Mutations in a minibinder directed at quinol monooxygenase YgiN

The starting design was a 63-residue minibinder that paired its second strand with a strand of Nannocystis quinol monooxygenase YgiN and rested its side chains on the neighbouring helix and loop. Nothing was measured experimentally; all structures and binding effects were computational predictions.

Target sequence: MEDRSVHVVTTLSTRPQAPEAFAGAMRELVQAGRGLPGNRRFEAYQGTSDPREFVVIEVWDSDEAADAHLSADHTEQTFAAIGPLLAVPSAIVRHVRVA

Starting binder sequence: MEIIVLKDKKSGNALLFTKESFEQGPEKGIELIREVWKKNPEGYSDNGKVRLYDVPFPLSALQ

Predicted starting complex, target first:
Amino acid sequence: MEDRSVHVVTTLSTRPQAPEAFAGAMRELVQAGRGLPGNRRFEAYQGTSDPREFVVIEVWDSDEAADAHLSADHTEQTFAAIGPLLAVPSAIVRHVRVA
Amino acid sequence: MEIIVLKDKKSGNALLFTKESFEQGPEKGIELIREVWKKNPEGYSDNGKVRLYDVPFPLSALQ
């Protein structure tokens, strides 16, 4: 049943000096996340008008797969690396697909 | 610097921030999180750098 998939969208804004370090951390997160059970899609994007803006898009087979990713060791390592680089808090928000 | 992740158990949504920036934020949000910390002062992090908390309220209650 394909409608159990969980779509996660996260918008992030970095401090001015941080975009390059942040992009590097995102490459590592994406590589690790794509290796996890239940991952269907994992992509990170940087803004073309404002390179400090980023969007992460994930698709997981289930809430349980998304939960496991959120608490995985490599994800926590990424949170530790990127947290100090953020200008504002970042919301990690689950969606269902409508189109 | 301590990194905080709050997870809403019902929705699965999460909020990622630093403790320092949050403690200087809106009074209501600080009091809600202080109660979570009081009940679970260490969180669920194994590495000592990130504290993950399951919270019993929607994240919109923080603002």
């Amino acid at each position: 049943m394909e409608d159990r998939s969980v779509h996660v969208v996260t918008t992030l804004s970095t401090r001015p000096q941080a975009p390059e370090a942040f992009a590097g951390a995102m490459r590592e997160l994406v590589q690790a996340g794509r290796g996890l059970p239940g991952n269907r899609r994992f992509e990170a994007y940087q803004g073309t008008s404002d390179p400090r803006e980023f969007v992460v898009i994930e698709v997981w087979d289930s809430d349980e797969a998304a939960d496991a990713h959120l608490s995985a060791d490599h994800t926590e390592q990424t949170f530790a690396a990127i947290g100090p680089l953020l200008a504002v808090p970042s919301a990690i928000v689950r969606h269902v697909r409508v189109a | 610097m301590e990194i905080i992740v709050l997870k809403d158990k019902k929705s699965g949504n999460a909020l990622l921030f630093t403790k320092e920036s949050f403690e200087q934020g809106p009074e209501k949000g600080i009091e809600l999180i202080r109660e979570v910390w009081k009940k679970n002062p260490e969180g669920y992090s194994d590495n000592g750098k990130v504290r993950l908390y399951d919270v019993p309220f929607p994240l919109s209650a923080l603002q």

Binder G12, A14 and L16 formed backbone hydrogen bonds with target R94, I92 and S90, respectively. Binder I3, V5, L16 and V50 gathered around F79 on the target helix, while binder L15 and F17 met P89 in the target loop. Binder K7 formed a salt bridge with target D67. Each design below was made from, and compared with, the best one so far, called the baseline.

(1) I3→N/L15→A made the predicted interaction with the target weaker than in the starting design. On the binder's first strand, I3 had covered target F79, G83 and P84, whereas asparagine hydrogen-bonded to the backbone of target A80. On the second strand, L15 had lain against target P89 and A91, but alanine only grazed the surface. Lost nonpolar contact at either site could explain the decline.

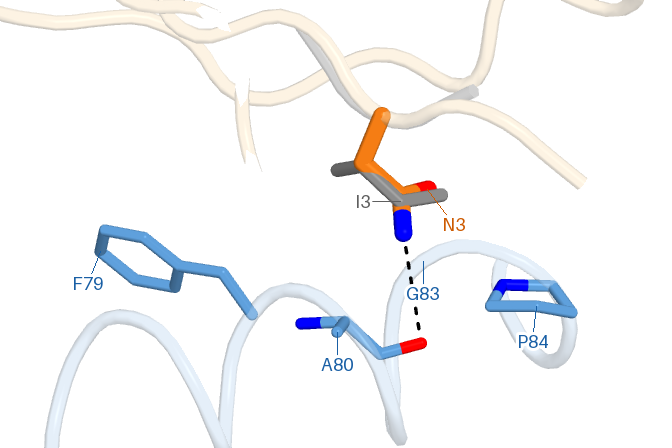
Binder I3→N beside target F79, A80, G83 and P84, with the old side chain gray, the new one orange and target residues blue. Here and below, any dashes link polar atoms that lie close in one sampled model; a bond that most other predictions lack is treated as absent in the text.

(2) L16→Y/N47→D was a losing pair for predicted binding. Binder L16 had nestled among target F79, I82 and L86, while the binder's loop residue N47 had only brushed target E76 and Q77. The mutant could not be placed reliably, so its contacts were unknown. Tyrosine may have been too bulky for the leucine site, although its effect was not isolated.

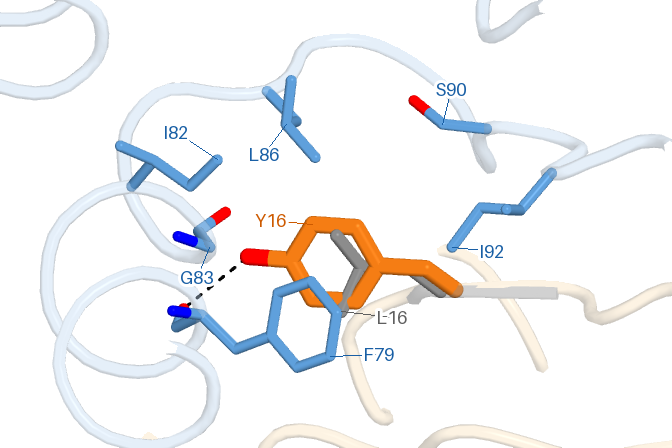
Binder L16→Y with target F79, I82, L86 and I92.

(3) With I3→T in place, predicted binding stayed level, and the baseline was unchanged. Threonine gave up isoleucine's contacts with target G83 and P84, but still touched target F79 and added a hydrogen bond to its backbone. Its combination of methyl and hydroxyl groups apparently allowed an even trade.

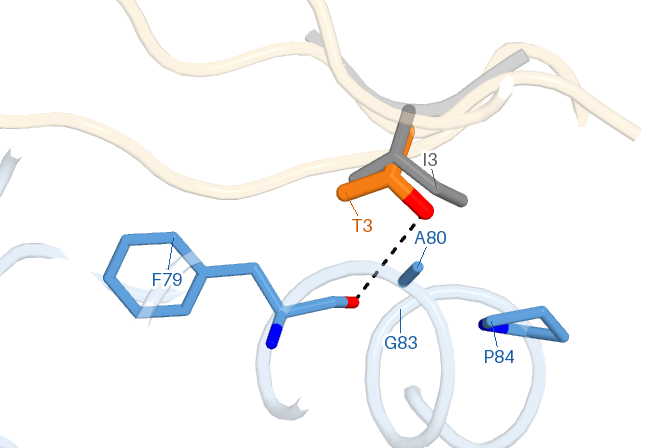
Binder I3→T with target F79, A80, G83 and P84.

(4) Where I3→Q/N13→F was introduced, modelled affinity dropped steeply. Binder I3 had rested on the target helix, and N13, on the second strand, had touched target V93 and hydrogen-bonded to the backbone of target R94. Glutamine is more polar and flexible than isoleucine, and a phenyl ring cannot supply that bond. No dependable binding geometry emerged, however, leaving the cause unresolved.

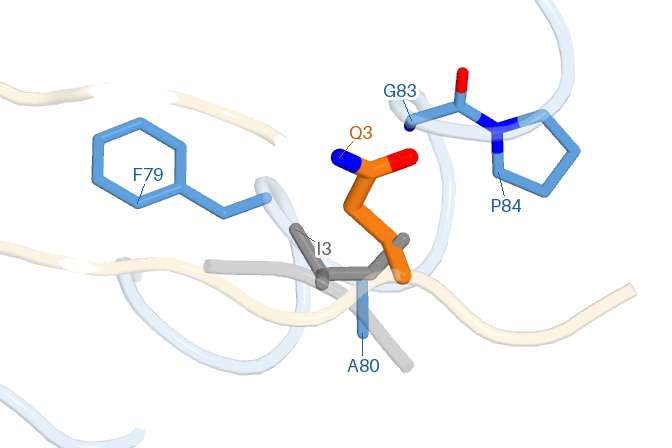
Binder I3→Q with target F79, A80, G83 and P84.

(5) N13→E/A14→K lowered predicted affinity far below the baseline. Both mutations lay in the binder's pairing strand, where N13 had met target V93 and R94, and A14 had fitted against target I92. The new arrangement was too uncertain to interpret. A long, charged lysine in place of a methyl group might have disrupted the pairing, though glutamate could also have contributed.

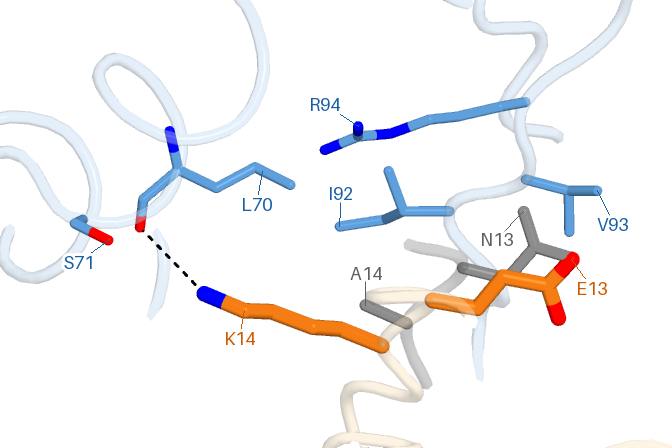
Binder N13→E/A14→K with target L70, S71, I92, V93 and R94.

(6) The I3→L/L16→Q design was expected to bind more weakly than the baseline. Binder L3 retained only the contact with target F79. Binder Q16 kept the backbone pairing, added a hydrogen bond to target S90 and touched target I92, but left the hydrophobic cluster of target F79, I82 and L86. That departure plausibly outweighed the gains, which included binder S21 reaching target V88 and binder V50 reaching target E76.

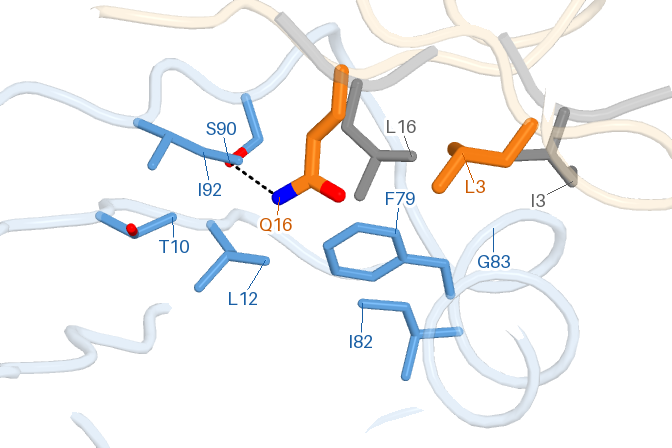
Binder I3→L/L16→Q with target F79, I82, G83, S90 and I92.

(7) S21→L/D46→K was a winning pair for predicted binding and became the baseline. Neither original residue had engaged the target consistently. From the binder's first helix, L21 now covered the nonpolar target loop of L86, A87, V88 and P89. From a binder loop, K46 formed a salt bridge with target D73, hydrogen-bonded to the backbone of target S71 and leaned on target E76. Both suited their surroundings, so neither could be credited alone.

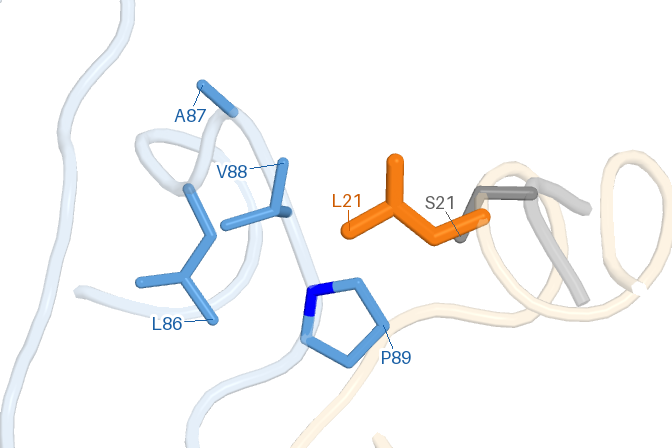
Binder S21→L with target L86, A87, V88 and P89.

(8) Relative to the new baseline, I3→T/G25→F strengthened the computed interaction, and both mutations were kept. Binder T3 again traded wider packing for a hydrogen bond to the backbone of target F79. In a binder loop, F25 reached target P89, where glycine had made no lasting contact, and the adjacent Q24 engaged target A87 and V88. Threonine's neutrality in design 3 suggested that phenylalanine supplied the gain, although the background differed.

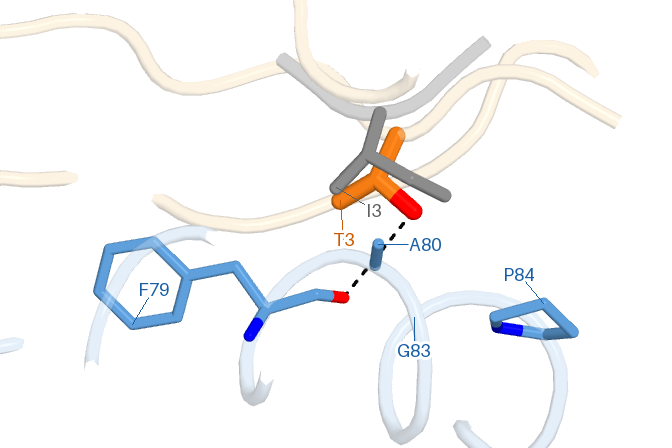
Binder I3→T near target F79, A80, G83 and P84.

(9) With T3→I/N13→D in place, modelled binding held steady, and the pair was not adopted. Isoleucine recovered target G83 and P84 at the cost of threonine's hydrogen bond. Aspartate, similar in shape to asparagine, preserved the contacts with target V93 and R94.

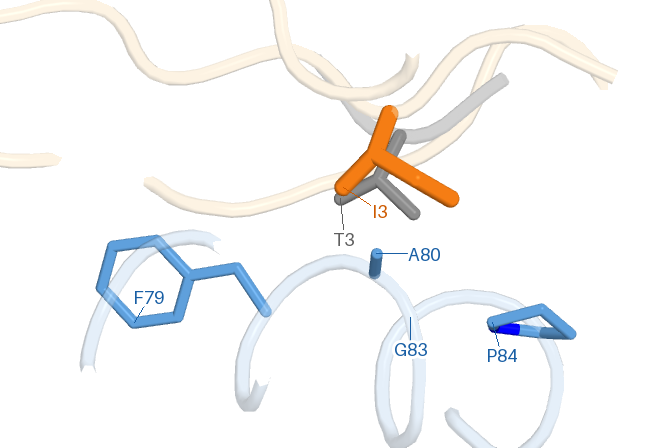
Binder T3→I with target F79, A80, G83 and P84.

(10) Where L16→M/L21→E was introduced, predicted affinity slipped. Binder M16 kept all of leucine's partners, while binder E21 lost target A87 but remained against target L86, V88 and P89. The contacts changed little, so the penalty may have come from placing a carboxylate on a nonpolar loop, or from methionine's greater flexibility.

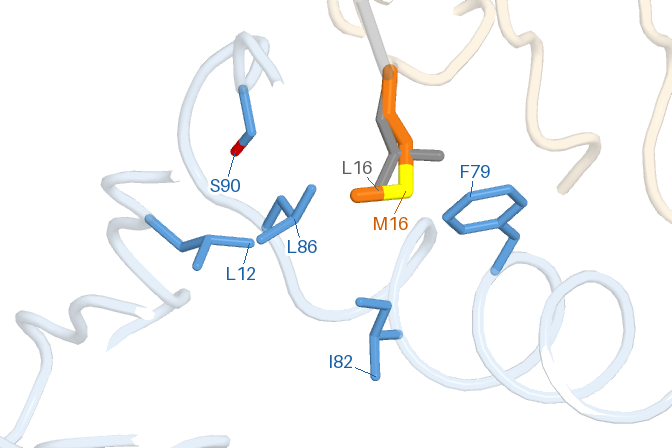
Binder L16→M with target L12, F79, I82, L86 and S90.

(11) F17→Q/V50→I greatly lowered computed affinity for the target. Binder Q17 still touched target P89, and I50, on the binder's third strand, still met target E76, F79 and A80. Binder K46 lost its hydrogen bond to target S71, which hardly explained so large a fall. Removing an aromatic ring or crowding the valine site might have disturbed the binder's own packing.

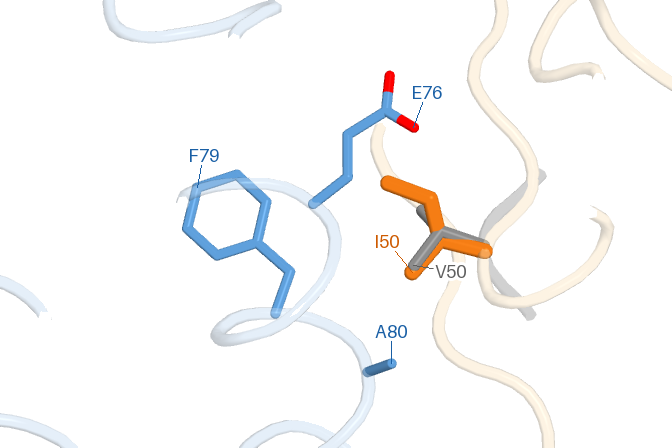
Binder V50→I with target E76, F79 and A80.

(12) The I30→K design was expected to bind more tightly than the baseline, and replaced it. Neither residue at this position in the binder's second helix made persistent contact with the target, so the contacts did not explain the gain.

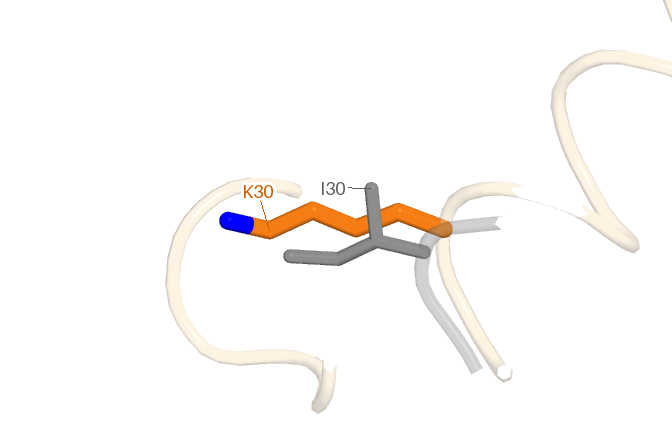
Binder I30→K, with no target residue near enough to be drawn.

(13) N13→W/L52→E made the predicted interaction stronger and was carried forward. Binder W13 surrendered the contacts with target V93 and R94 and only skimmed target I92. On the third strand, binder L52 had touched target E76, and glutamate now put a like charge beside it. Elsewhere, binder L15, L16 and Q24 gained contacts with target S90, I92 and P89, respectively, while binder L16 lost target L86. Binder K7 lost both its salt bridge with target D67 and its unfavourable proximity to target R94. Neither mutation looked helpful locally, so the benefit may have come from this wider resettling.

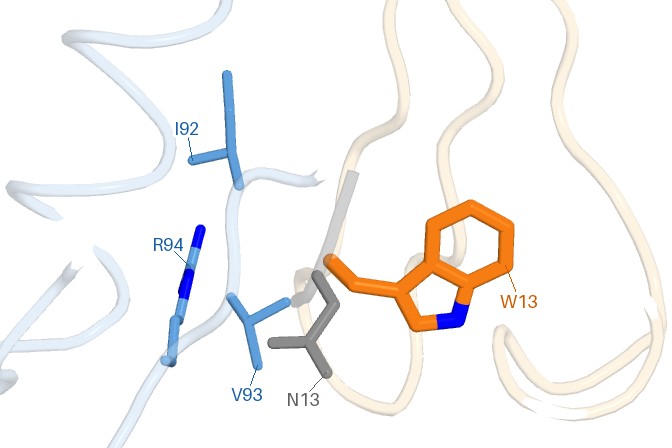
Binder N13→W with target I92, V93 and R94.

(14) M1→Y/L16→S was a setback for predicted binding. The binder's first residue remained marginal, near target P84. Binder S16 kept the backbone bond to target S90 and contact with target F79, but lost target I82 and I92. Serine was probably too small and polar to fill the site.

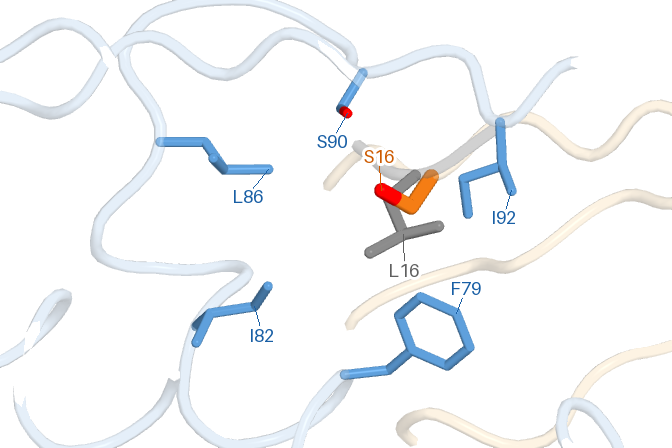
Binder L16→S with target F79, I82, L86, S90 and I92.

(15) With N47→M in place, computed binding fell sharply. Asparagine had only brushed target E76, and methionine found no stable partner. Binder T3 moved its hydrogen bond from target F79 to A80, binder L15 lost target P89 and S90, and binder K7 regained its salt bridge with target D67. These distant changes suggested that asparagine had supported a loop shape that helped seat the binder.

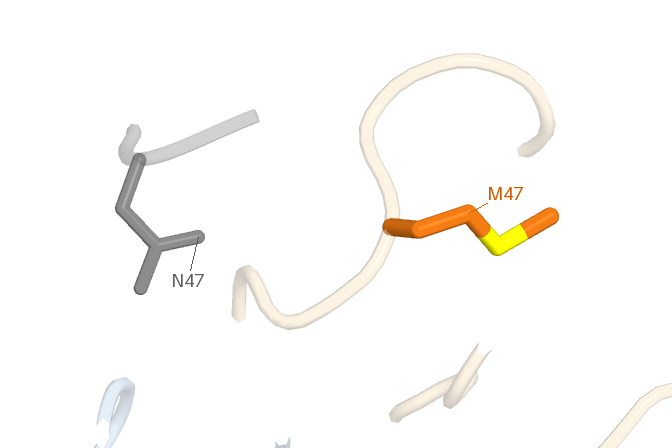
Binder N47→M, with the old binder laid onto the new pose and no target residue near enough to be drawn.

(16) Where W13→F/E20→Y was introduced, predicted affinity was preserved, and the baseline stood. Phenylalanine, like tryptophan, scarcely reached target I92. On the binder's first helix, tyrosine removed the salt bridge from E20 to target R15 and made no regular contact of its own. That bridge therefore seemed dispensable, unless the two mutations offset each other.

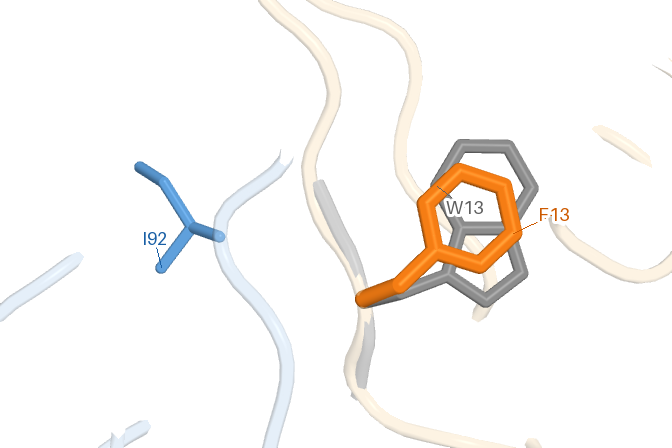
Binder W13→F with target I92.

The best design overall was design 13, which carried I3→T/N13→W/S21→L/G25→F/I30→K/D46→K/L52→E. It was predicted to bind far better than the start, with a confidently modelled interface.

Final binder sequence: METIVLKDKKSGWALLFTKELFEQFPEKGKELIREVWKKNPEGYSKNGKVREYDVPFPLSALQ

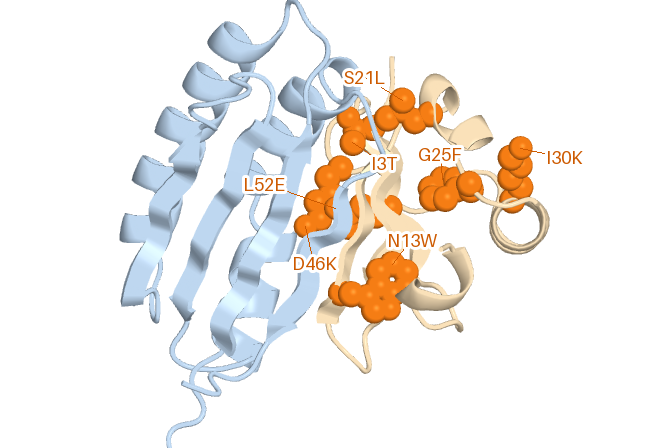
The whole final complex, with the target pale blue, the binder pale orange and side chains that differ from the start as orange spheres.

The predictions favoured a binder that paired its backbone with target S90, I92 and R94 and surrounded target F79 with compact, mostly nonpolar side chains: binder V5, L16 and V50, with threonine or isoleucine at position 3. They also favoured hydrophobic cover for the target loop around P89, supplied by binder L15, F17, L21 and F25, and a lysine at binder position 46 near the acidic target D73 and E76. Binder K30 and N47 were preferred despite little or no direct contact, whereas positions 13 and 20 tolerated change in some backgrounds. The clearest mutation to avoid was N47→M. Every design that replaced binder L16 also fared worse, as did those with a charge at binder position 14 or 21, alanine at 15, or F17→Q/V50→I, although each of these results came from a pair of mutations.